# Worked Problems: A Nanobody Against a T9SS Type A Sorting Domain-Containing Protein from Bacteroides

Target sequence: MYLSPNPTKGYCCIEGTDSEKIRDVKIFNLSGKIEREFFSNKFDISNMEKGIYLVQVSTENTRCSLKLVKE

Starting nanobody, the first reference, numbered sequentially: QVQLQESGGGLVQAGGSLRLSCAASGSTISNDILGWYRQAPGKEREFVATIDDGGYTDYADSVKGRFTISRDNAKNTVYLQMNSLKPEDTAVYYCAVIRLFSGRGIPFKYYWGQGTQVTVSS

Every structure and every binding outcome here is computed from a modelled interface, not measured.

## 1. D53->N

Problem: D53 sits in CDR2. Tell me if D53->N is predicted to compromise binding.

Solution: It isn't; predicted binding is intact, about level with the reference, which stays. D53 forms a salt bridge with the target's K67, and N53 keeps only a hydrogen bond to it. Elsewhere, G105 gains a backbone hydrogen bond to target R63. Asparagine gives up the negative charge, but D52 still pairs with K67, which may be why the loss is tolerated.

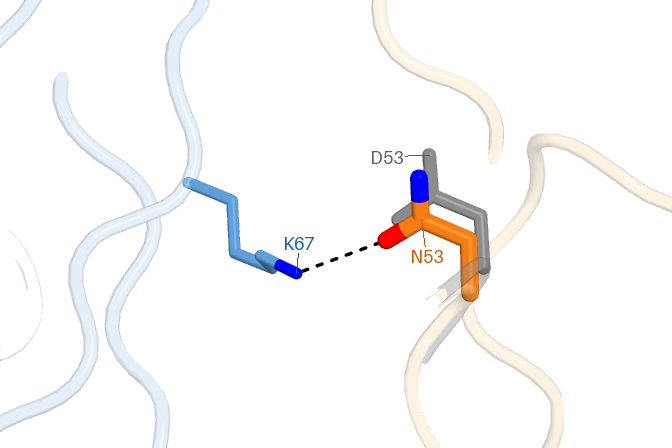
Close-up of D53->N with target K67; the old side chain is gray, the new one orange and the target blue. Throughout, dashed lines are the polar contacts of just the one model drawn; the text follows the consensus of the predictions, so the two can differ.

## 2. T50->W

Problem: T50 is also in CDR2. Is predicted binding gained or reduced with T50->W?

Solution: Neither; it is expected to be unchanged, and the reference stays. T50 rests against target L30, whereas the larger W50 reaches G51 and I52 instead. F108 picks up contact with target G32, but Y37 loses its hydrogen bond to the backbone of L30. The new contacts may simply offset the lost ones.

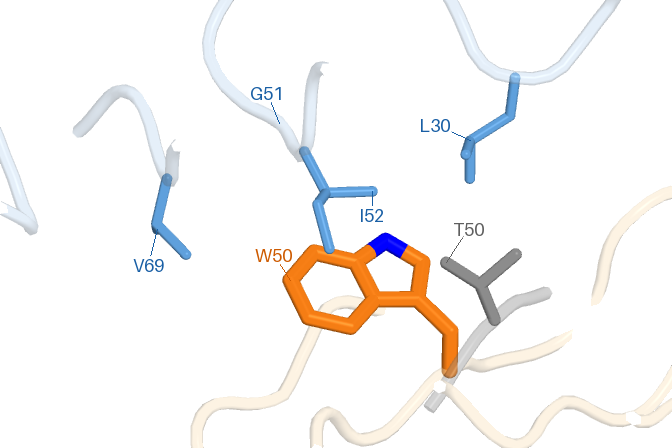
Close-up of T50->W with target L30, G51, I52 and V69.

## 3. G103->L

Problem: G103 lies in CDR3. What's the predicted verdict on G103->L?

Solution: Neutral. Predicted binding is unchanged and the reference is kept. G103 shares a backbone-to-backbone hydrogen bond with target R63; L103 only grazes that residue. P107 also loses its packing on Q56 and its backbone hydrogen bond to S65, while D52 gains contact with I52. The listed losses outnumber the gains, so the contacts don't explain the tie.

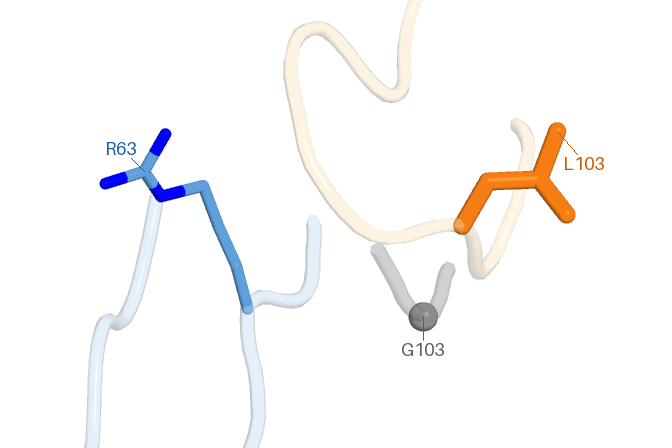
Close-up of G103->L with target R63.

## 4. S102->A

Problem: S102 is in CDR3. Assuming the S102->A variant were built, would it be predicted to beat the reference?

Solution: Probably not; the two are predicted to be even, and the reference stays. S102 makes only slight contact with target R63 and C64, and A102 does the same. Alanine lacks serine's hydroxyl, but here that hydroxyl has no listed hydrogen bond to lose.

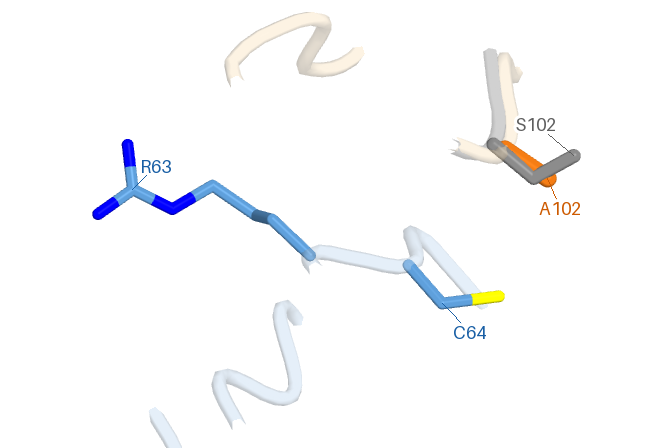
Close-up of S102->A with target R63 and C64.

## 5. D52->S with Y110->F

Problem: This variant pairs a CDR2 substitution, D52->S, with a CDR3 one, Y110->F. In which direction is the pair predicted to push binding?

Solution: Nowhere; predicted binding stays put, as does the reference. D52 packs against target K67 and forms a salt bridge with it, but S52 merely brushes I52. Y110 gives up its hydrogen bond to the backbone of L30, and F110 lies against L30 and S31. I33 now meets L30, F108 meets G32, and G105 gains a backbone hydrogen bond to R63. These gains may balance the lost polar contacts.

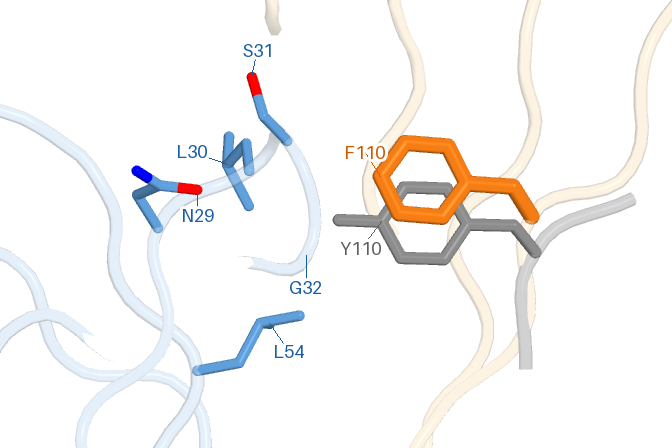
Close-up of Y110->F with target N29, L30, S31, G32 and L54.

## 6. I98->R with P107->Q

Problem: Both substitutions fall in CDR3. Tell me if I98->R with P107->Q is predicted to compromise binding.

Solution: Yes, predicted binding is compromised, and the reference stays. I98 sits on target L30 and L54; P107 covers Q56 and makes a backbone hydrogen bond to S65. The model places neither new side chain with confidence. A charged arginine suits a greasy pair of leucines poorly, a likely contributor, but the variant can't separate the two substitutions.

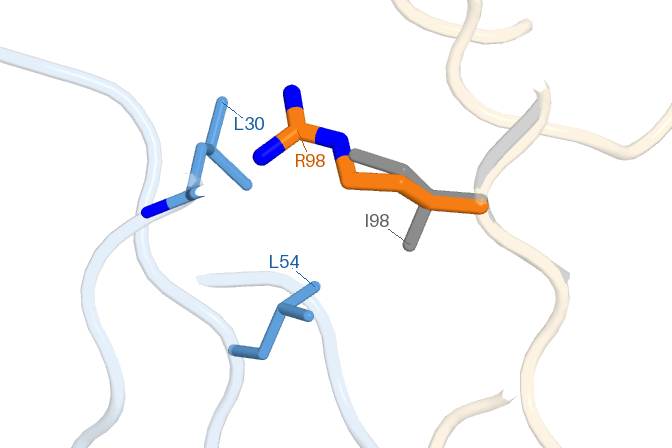
Close-up of I98->R, laid onto the earlier design's pose, with target L30 and L54.

## 7. I33->R

Problem: I33 belongs to CDR1. Is predicted binding gained or reduced with I33->R?

Solution: Reduced, by prediction, so the reference is retained. I33 rests on target K67, and R33 has no reliable modelled position. Arginine and lysine are both positively charged, so repulsion is a plausible reason.

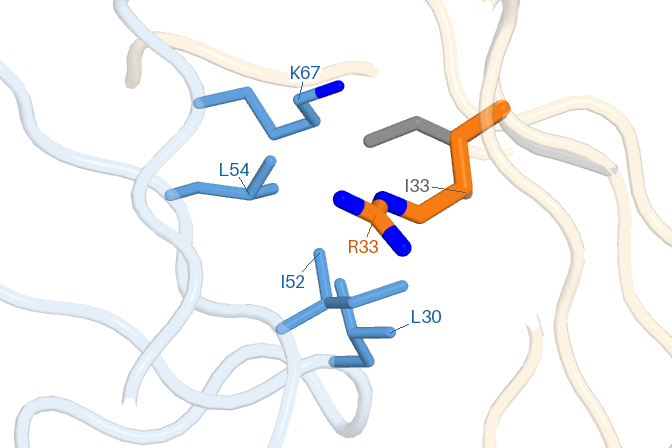
Close-up of I33->R, laid onto the earlier design's pose, with target L30, I52, L54 and K67.

## 8. I106->P

Problem: I106 is in CDR3. What's the predicted verdict on I106->P?

Solution: Favourable: predicted binding improves by a large margin, and this variant becomes the reference. Neither I106 nor P106 holds a lasting contact with the target, so the change shows only in its neighbours. S102 gains a hydrogen bond to the backbone of target S65, P107 reaches F28 and F108 reaches G32, while Y37 loses its bond to the backbone of L30. Proline is stiffer than isoleucine, so a steadier loop is possible, though the contacts can't confirm it.

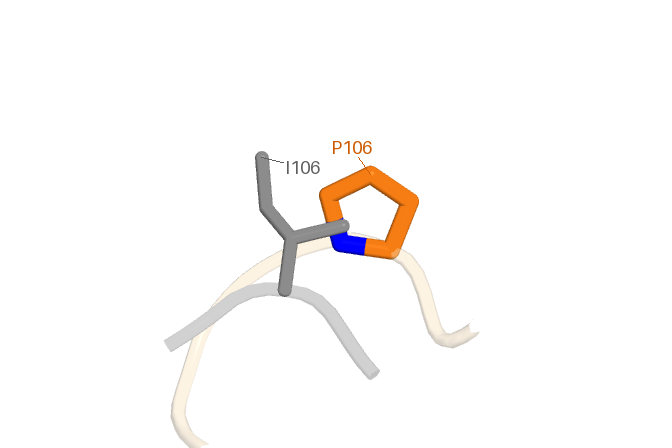
Close-up of I106->P, with no target residue close enough to be drawn.

## 9. G103->L, on the new reference

Problem: The CDR3 substitution G103->L returns, now alongside P106. Assuming this variant were built, would it be predicted to beat the reference?

Solution: Probably not; it is predicted to fall short, and the reference holds. G103's backbone pairing with target R63 again fades to a light touch. This time F101 and S102 lose their hydrogen bonds to S65, and P107 leaves F28 for R63. Y37 regains its bond to the backbone of L30, and D52 meets I52. Leucine's bulk may disturb a loop that now has more to lose.

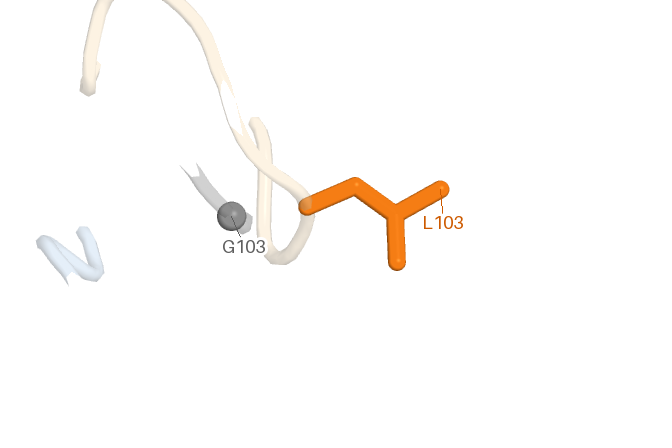
Close-up of G103->L, with the old binder laid onto the new pose and no target residue close enough to be drawn.

## 10. D52->S with P107->G

Problem: D52->S is in CDR2 and P107->G in CDR3. In which direction is the pair predicted to push binding?

Solution: Downward, by prediction; the reference stays. S52 loses the salt bridge with target K67. G107 keeps the backbone hydrogen bond to S65 but, having no side chain, drops P107's packing on F28 and Q56. L100 leaves L54, and F101 and S102 lose their bonds to S65. Y37 regains L30 and S102 gains C64, apparently too little to compensate. The blame can't be divided between the two.

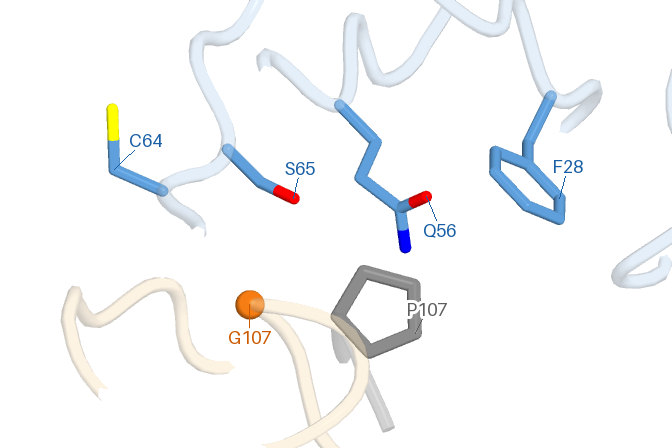
Close-up of P107->G with target F28, Q56, C64 and S65.

## 11. L100->V

Problem: L100 is in CDR3. Tell me if L100->V is predicted to compromise binding.

Solution: Yes, predicted binding is compromised, and the reference stays. L100 spans target L54, S65, L66 and K67; V100 reaches only L54 and S65. Valine is just as greasy but shorter, so lost reach is the likely reason.

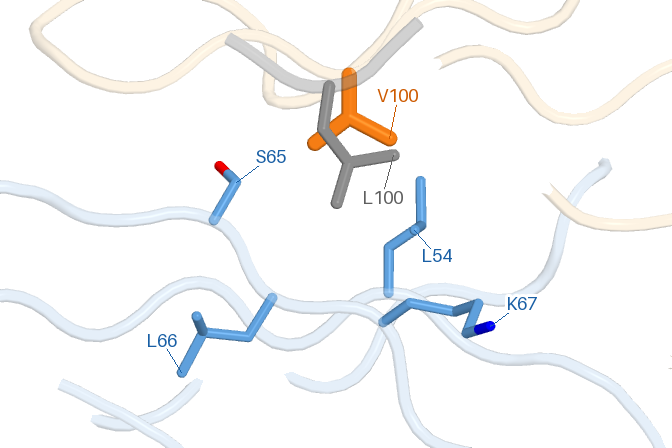
Close-up of L100->V with target L54, S65, L66 and K67.

## 12. G105->E with P107->Y

Problem: Two CDR3 positions change together. Is predicted binding gained or reduced with G105->E and P107->Y?

Solution: Reduced, by prediction, and the reference is kept. G105 lightly touches target Q56 and R63, but E105 settles on nothing. Y107 keeps the backbone hydrogen bond to S65 and loses P107's packing on F28 and Q56. F108 also leaves G32, while Y37 regains its bond to the backbone of L30. The lost packing fits the drop, though neither substitution can be singled out.

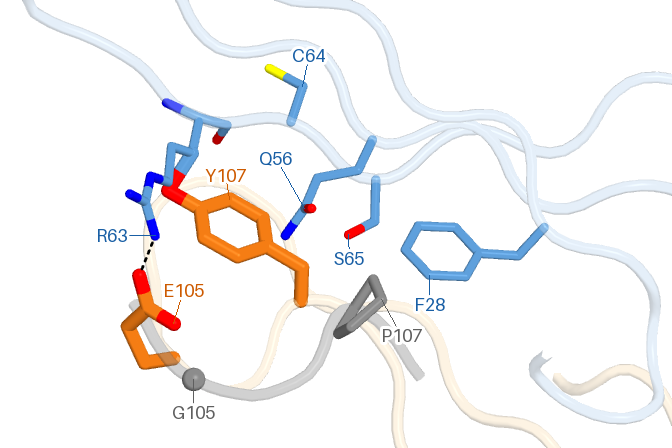
Close-up of P107->Y and G105->E with target F28, Q56, R63, C64 and S65.

## 13. G54->D

Problem: G54 is in CDR2. What's the predicted verdict on G54->D?

Solution: Favourable: predicted binding improves, and this variant becomes the reference. G54 has no lasting target contact, whereas D54 forms a salt bridge with K67. I33 gives up its packing on K67 in exchange. Opposite charges attract, so the added aspartate suits this lysine.

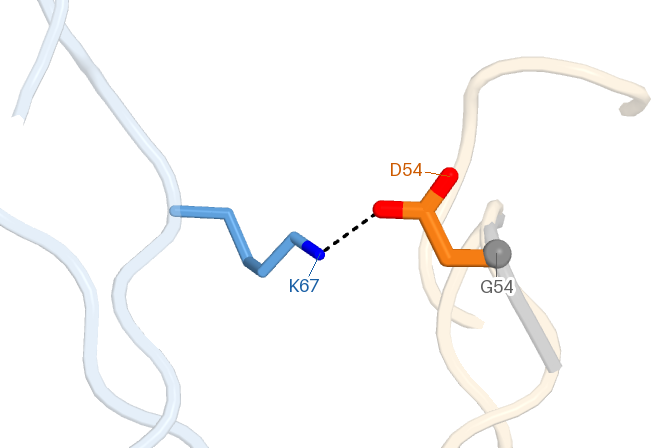
Close-up of G54->D with target K67.

## 14. T50->M

Problem: CDR2 position 50 comes up again. Assuming the T50->M variant were built, would it be predicted to beat the reference?

Solution: Probably not; it is predicted to fall short, and the reference stays. M50 keeps T50's contact with target L30 and adds I52, while I33 returns to K67. Contacts are gained and none is listed as lost, so they don't explain the decline.

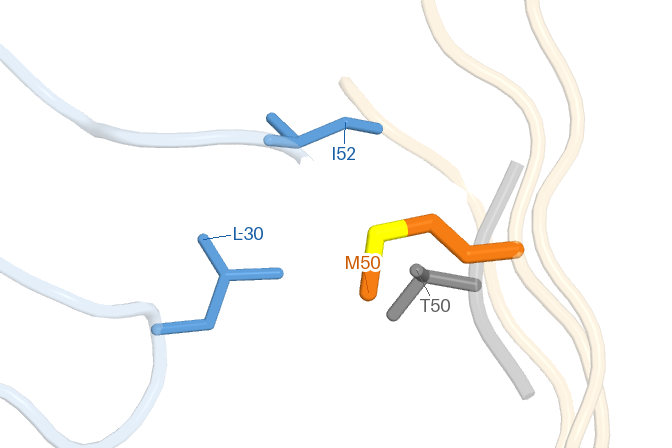
Close-up of T50->M with target L30 and I52.

## 15. P107->G with F108->Y

Problem: Two neighbours in CDR3 change. In which direction is P107->G with F108->Y predicted to push binding?

Solution: Upward, by prediction, and the pair joins the reference. G107 loses target F28 and Q56 but keeps its backbone hydrogen bond to S65. F108 touches F28, G32 and L54; Y108 keeps L54 and adds S65. I33 regains K67, Y37 regains the backbone of L30, and D52 meets I52, while Y56 leaves I52 and F101 and S102 lose their bonds to S65. Tyrosine is aromatic yet partly polar, which may suit a leucine beside a serine. The credit belongs to the pair.

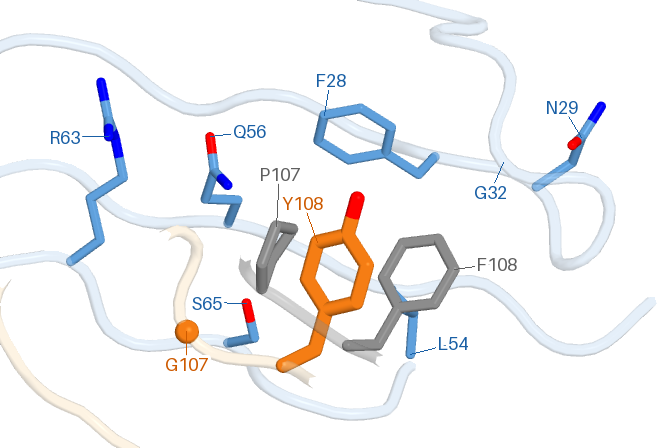
Close-up of F108->Y and P107->G with target F28, N29, G32, L54, Q56, R63 and S65.

## 16. T50->I

Problem: Position 50 in CDR2 now takes isoleucine. Tell me if T50->I is predicted to compromise binding.

Solution: Yes, predicted binding is badly compromised, and the reference stays. I50 still rests on target L30, as T50 does, but I98 loses its own contact there. That single loss seems too small to account for so large a drop.

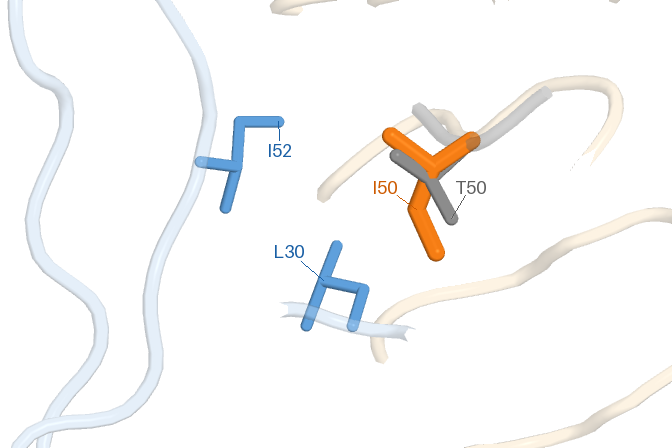
Close-up of T50->I with target L30 and I52.

## 17. G107->D with Y110->W

Problem: Both substitutions are in CDR3. Is predicted binding gained or reduced with G107->D and Y110->W?

Solution: Reduced, by a large predicted margin; the reference stays. D107 swaps the backbone hydrogen bond to target S65 for one from its side chain. W110 packs on L30 but loses Y110's bond to that residue's backbone. L100 leaves S65 and L66, and D58 leaves I52, which Y56 now covers. L100's weakened grip fits the drop, but the two substitutions aren't separated.

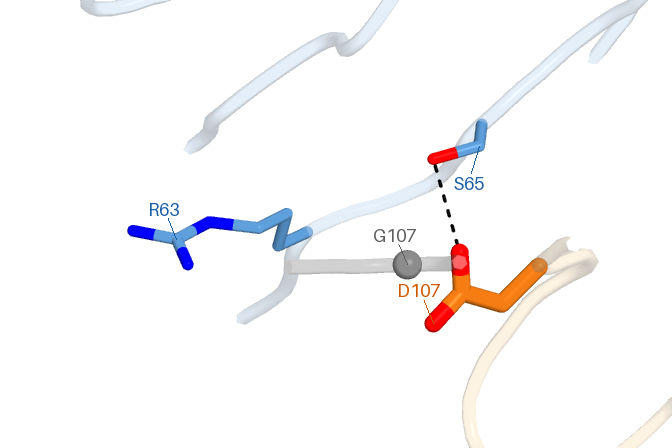
Close-up of G107->D with target R63 and S65.

## 18. L100->N

Problem: CDR3 position 100 changes again. What's the predicted verdict on L100->N?

Solution: Unfavourable, with weaker predicted binding, so the reference stays. L100's packing on target L54, S65, L66 and K67 gives way to one hydrogen bond to the backbone of S65. I98 leaves L30, F101 loses S65 and P106 loses Q56, though Y108 gains L66 and the backbone of K67. Polar asparagine is a likely poor match for this greasy patch.

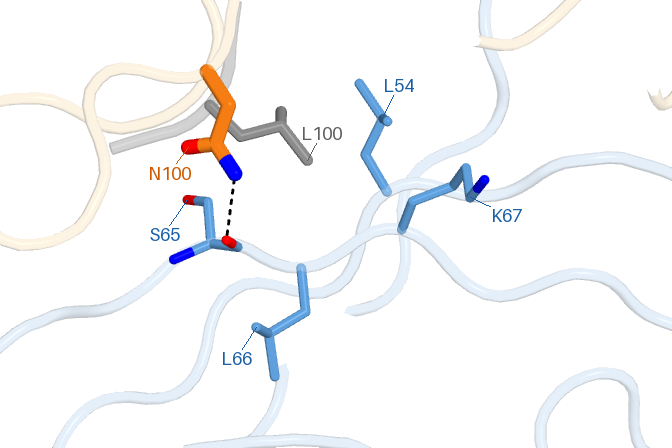
Close-up of L100->N with target L54, S65, L66 and K67.

## 19. D52->S with Y110->W

Problem: D52->S is in CDR2 and Y110->W in CDR3. Assuming this variant were built, would it be predicted to beat the reference?

Solution: Most likely, yes; it is predicted to bind better and becomes the reference. S52 still packs on target K67 but loses the salt bridge and the contact with I52. W110 only skims L30, without Y110's hydrogen bond. D53 and D54 still pair with K67, so a third negative charge may be unnecessary. That explains tolerance, not the gain.

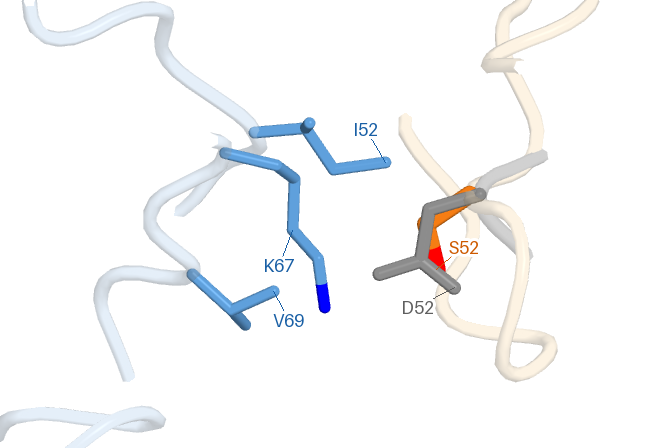
Close-up of D52->S with target I52, K67 and V69.

## The final design

The last variant is the overall best, predicted to bind far better than the starting nanobody. It carries D52->S, G54->D, I106->P, P107->G, F108->Y and Y110->W.

Final sequence: QVQLQESGGGLVQAGGSLRLSCAASGSTISNDILGWYRQAPGKEREFVATISDDGYTDYADSVKGRFTISRDNAKNTVYLQMNSLKPEDTAVYYCAVIRLFSGRGPGYKWYWGQGTQVTVSS

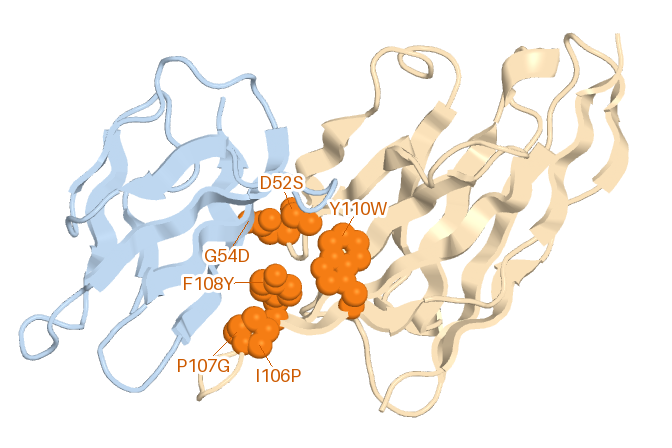
The whole final complex, target pale blue and binder pale orange, with the side chains that differ from the start as orange spheres.

## What this target wants from a binder

The predictions favor negative charge in CDR2 facing the target's K67. D53 and D54 supply it in the final design, and D52 looks replaceable once they are there, though it was only ever changed alongside another residue. Arginine at 33, near the same lysine, is best avoided.

Position 100 needs a long, greasy side chain to cover L54, S65, L66 and K67: shorter valine and polar asparagine are both predicted to be worse. Position 50 favors threonine. Tryptophan ties with it in the starting design, while methionine and isoleucine fall behind in later ones, for reasons the contacts leave open.

In CDR3, proline at 106 brings the largest single predicted gain. Glycine at 103 is the safer choice, since leucine is neutral at first but harmful once P106 is present. Position 107 depends on its partners: glycine does well with Y108 but poorly with S52 while F108 is still present. Tyrosine at 108 and tryptophan at 110 also succeed only within pairs, so their separate worth remains uncertain.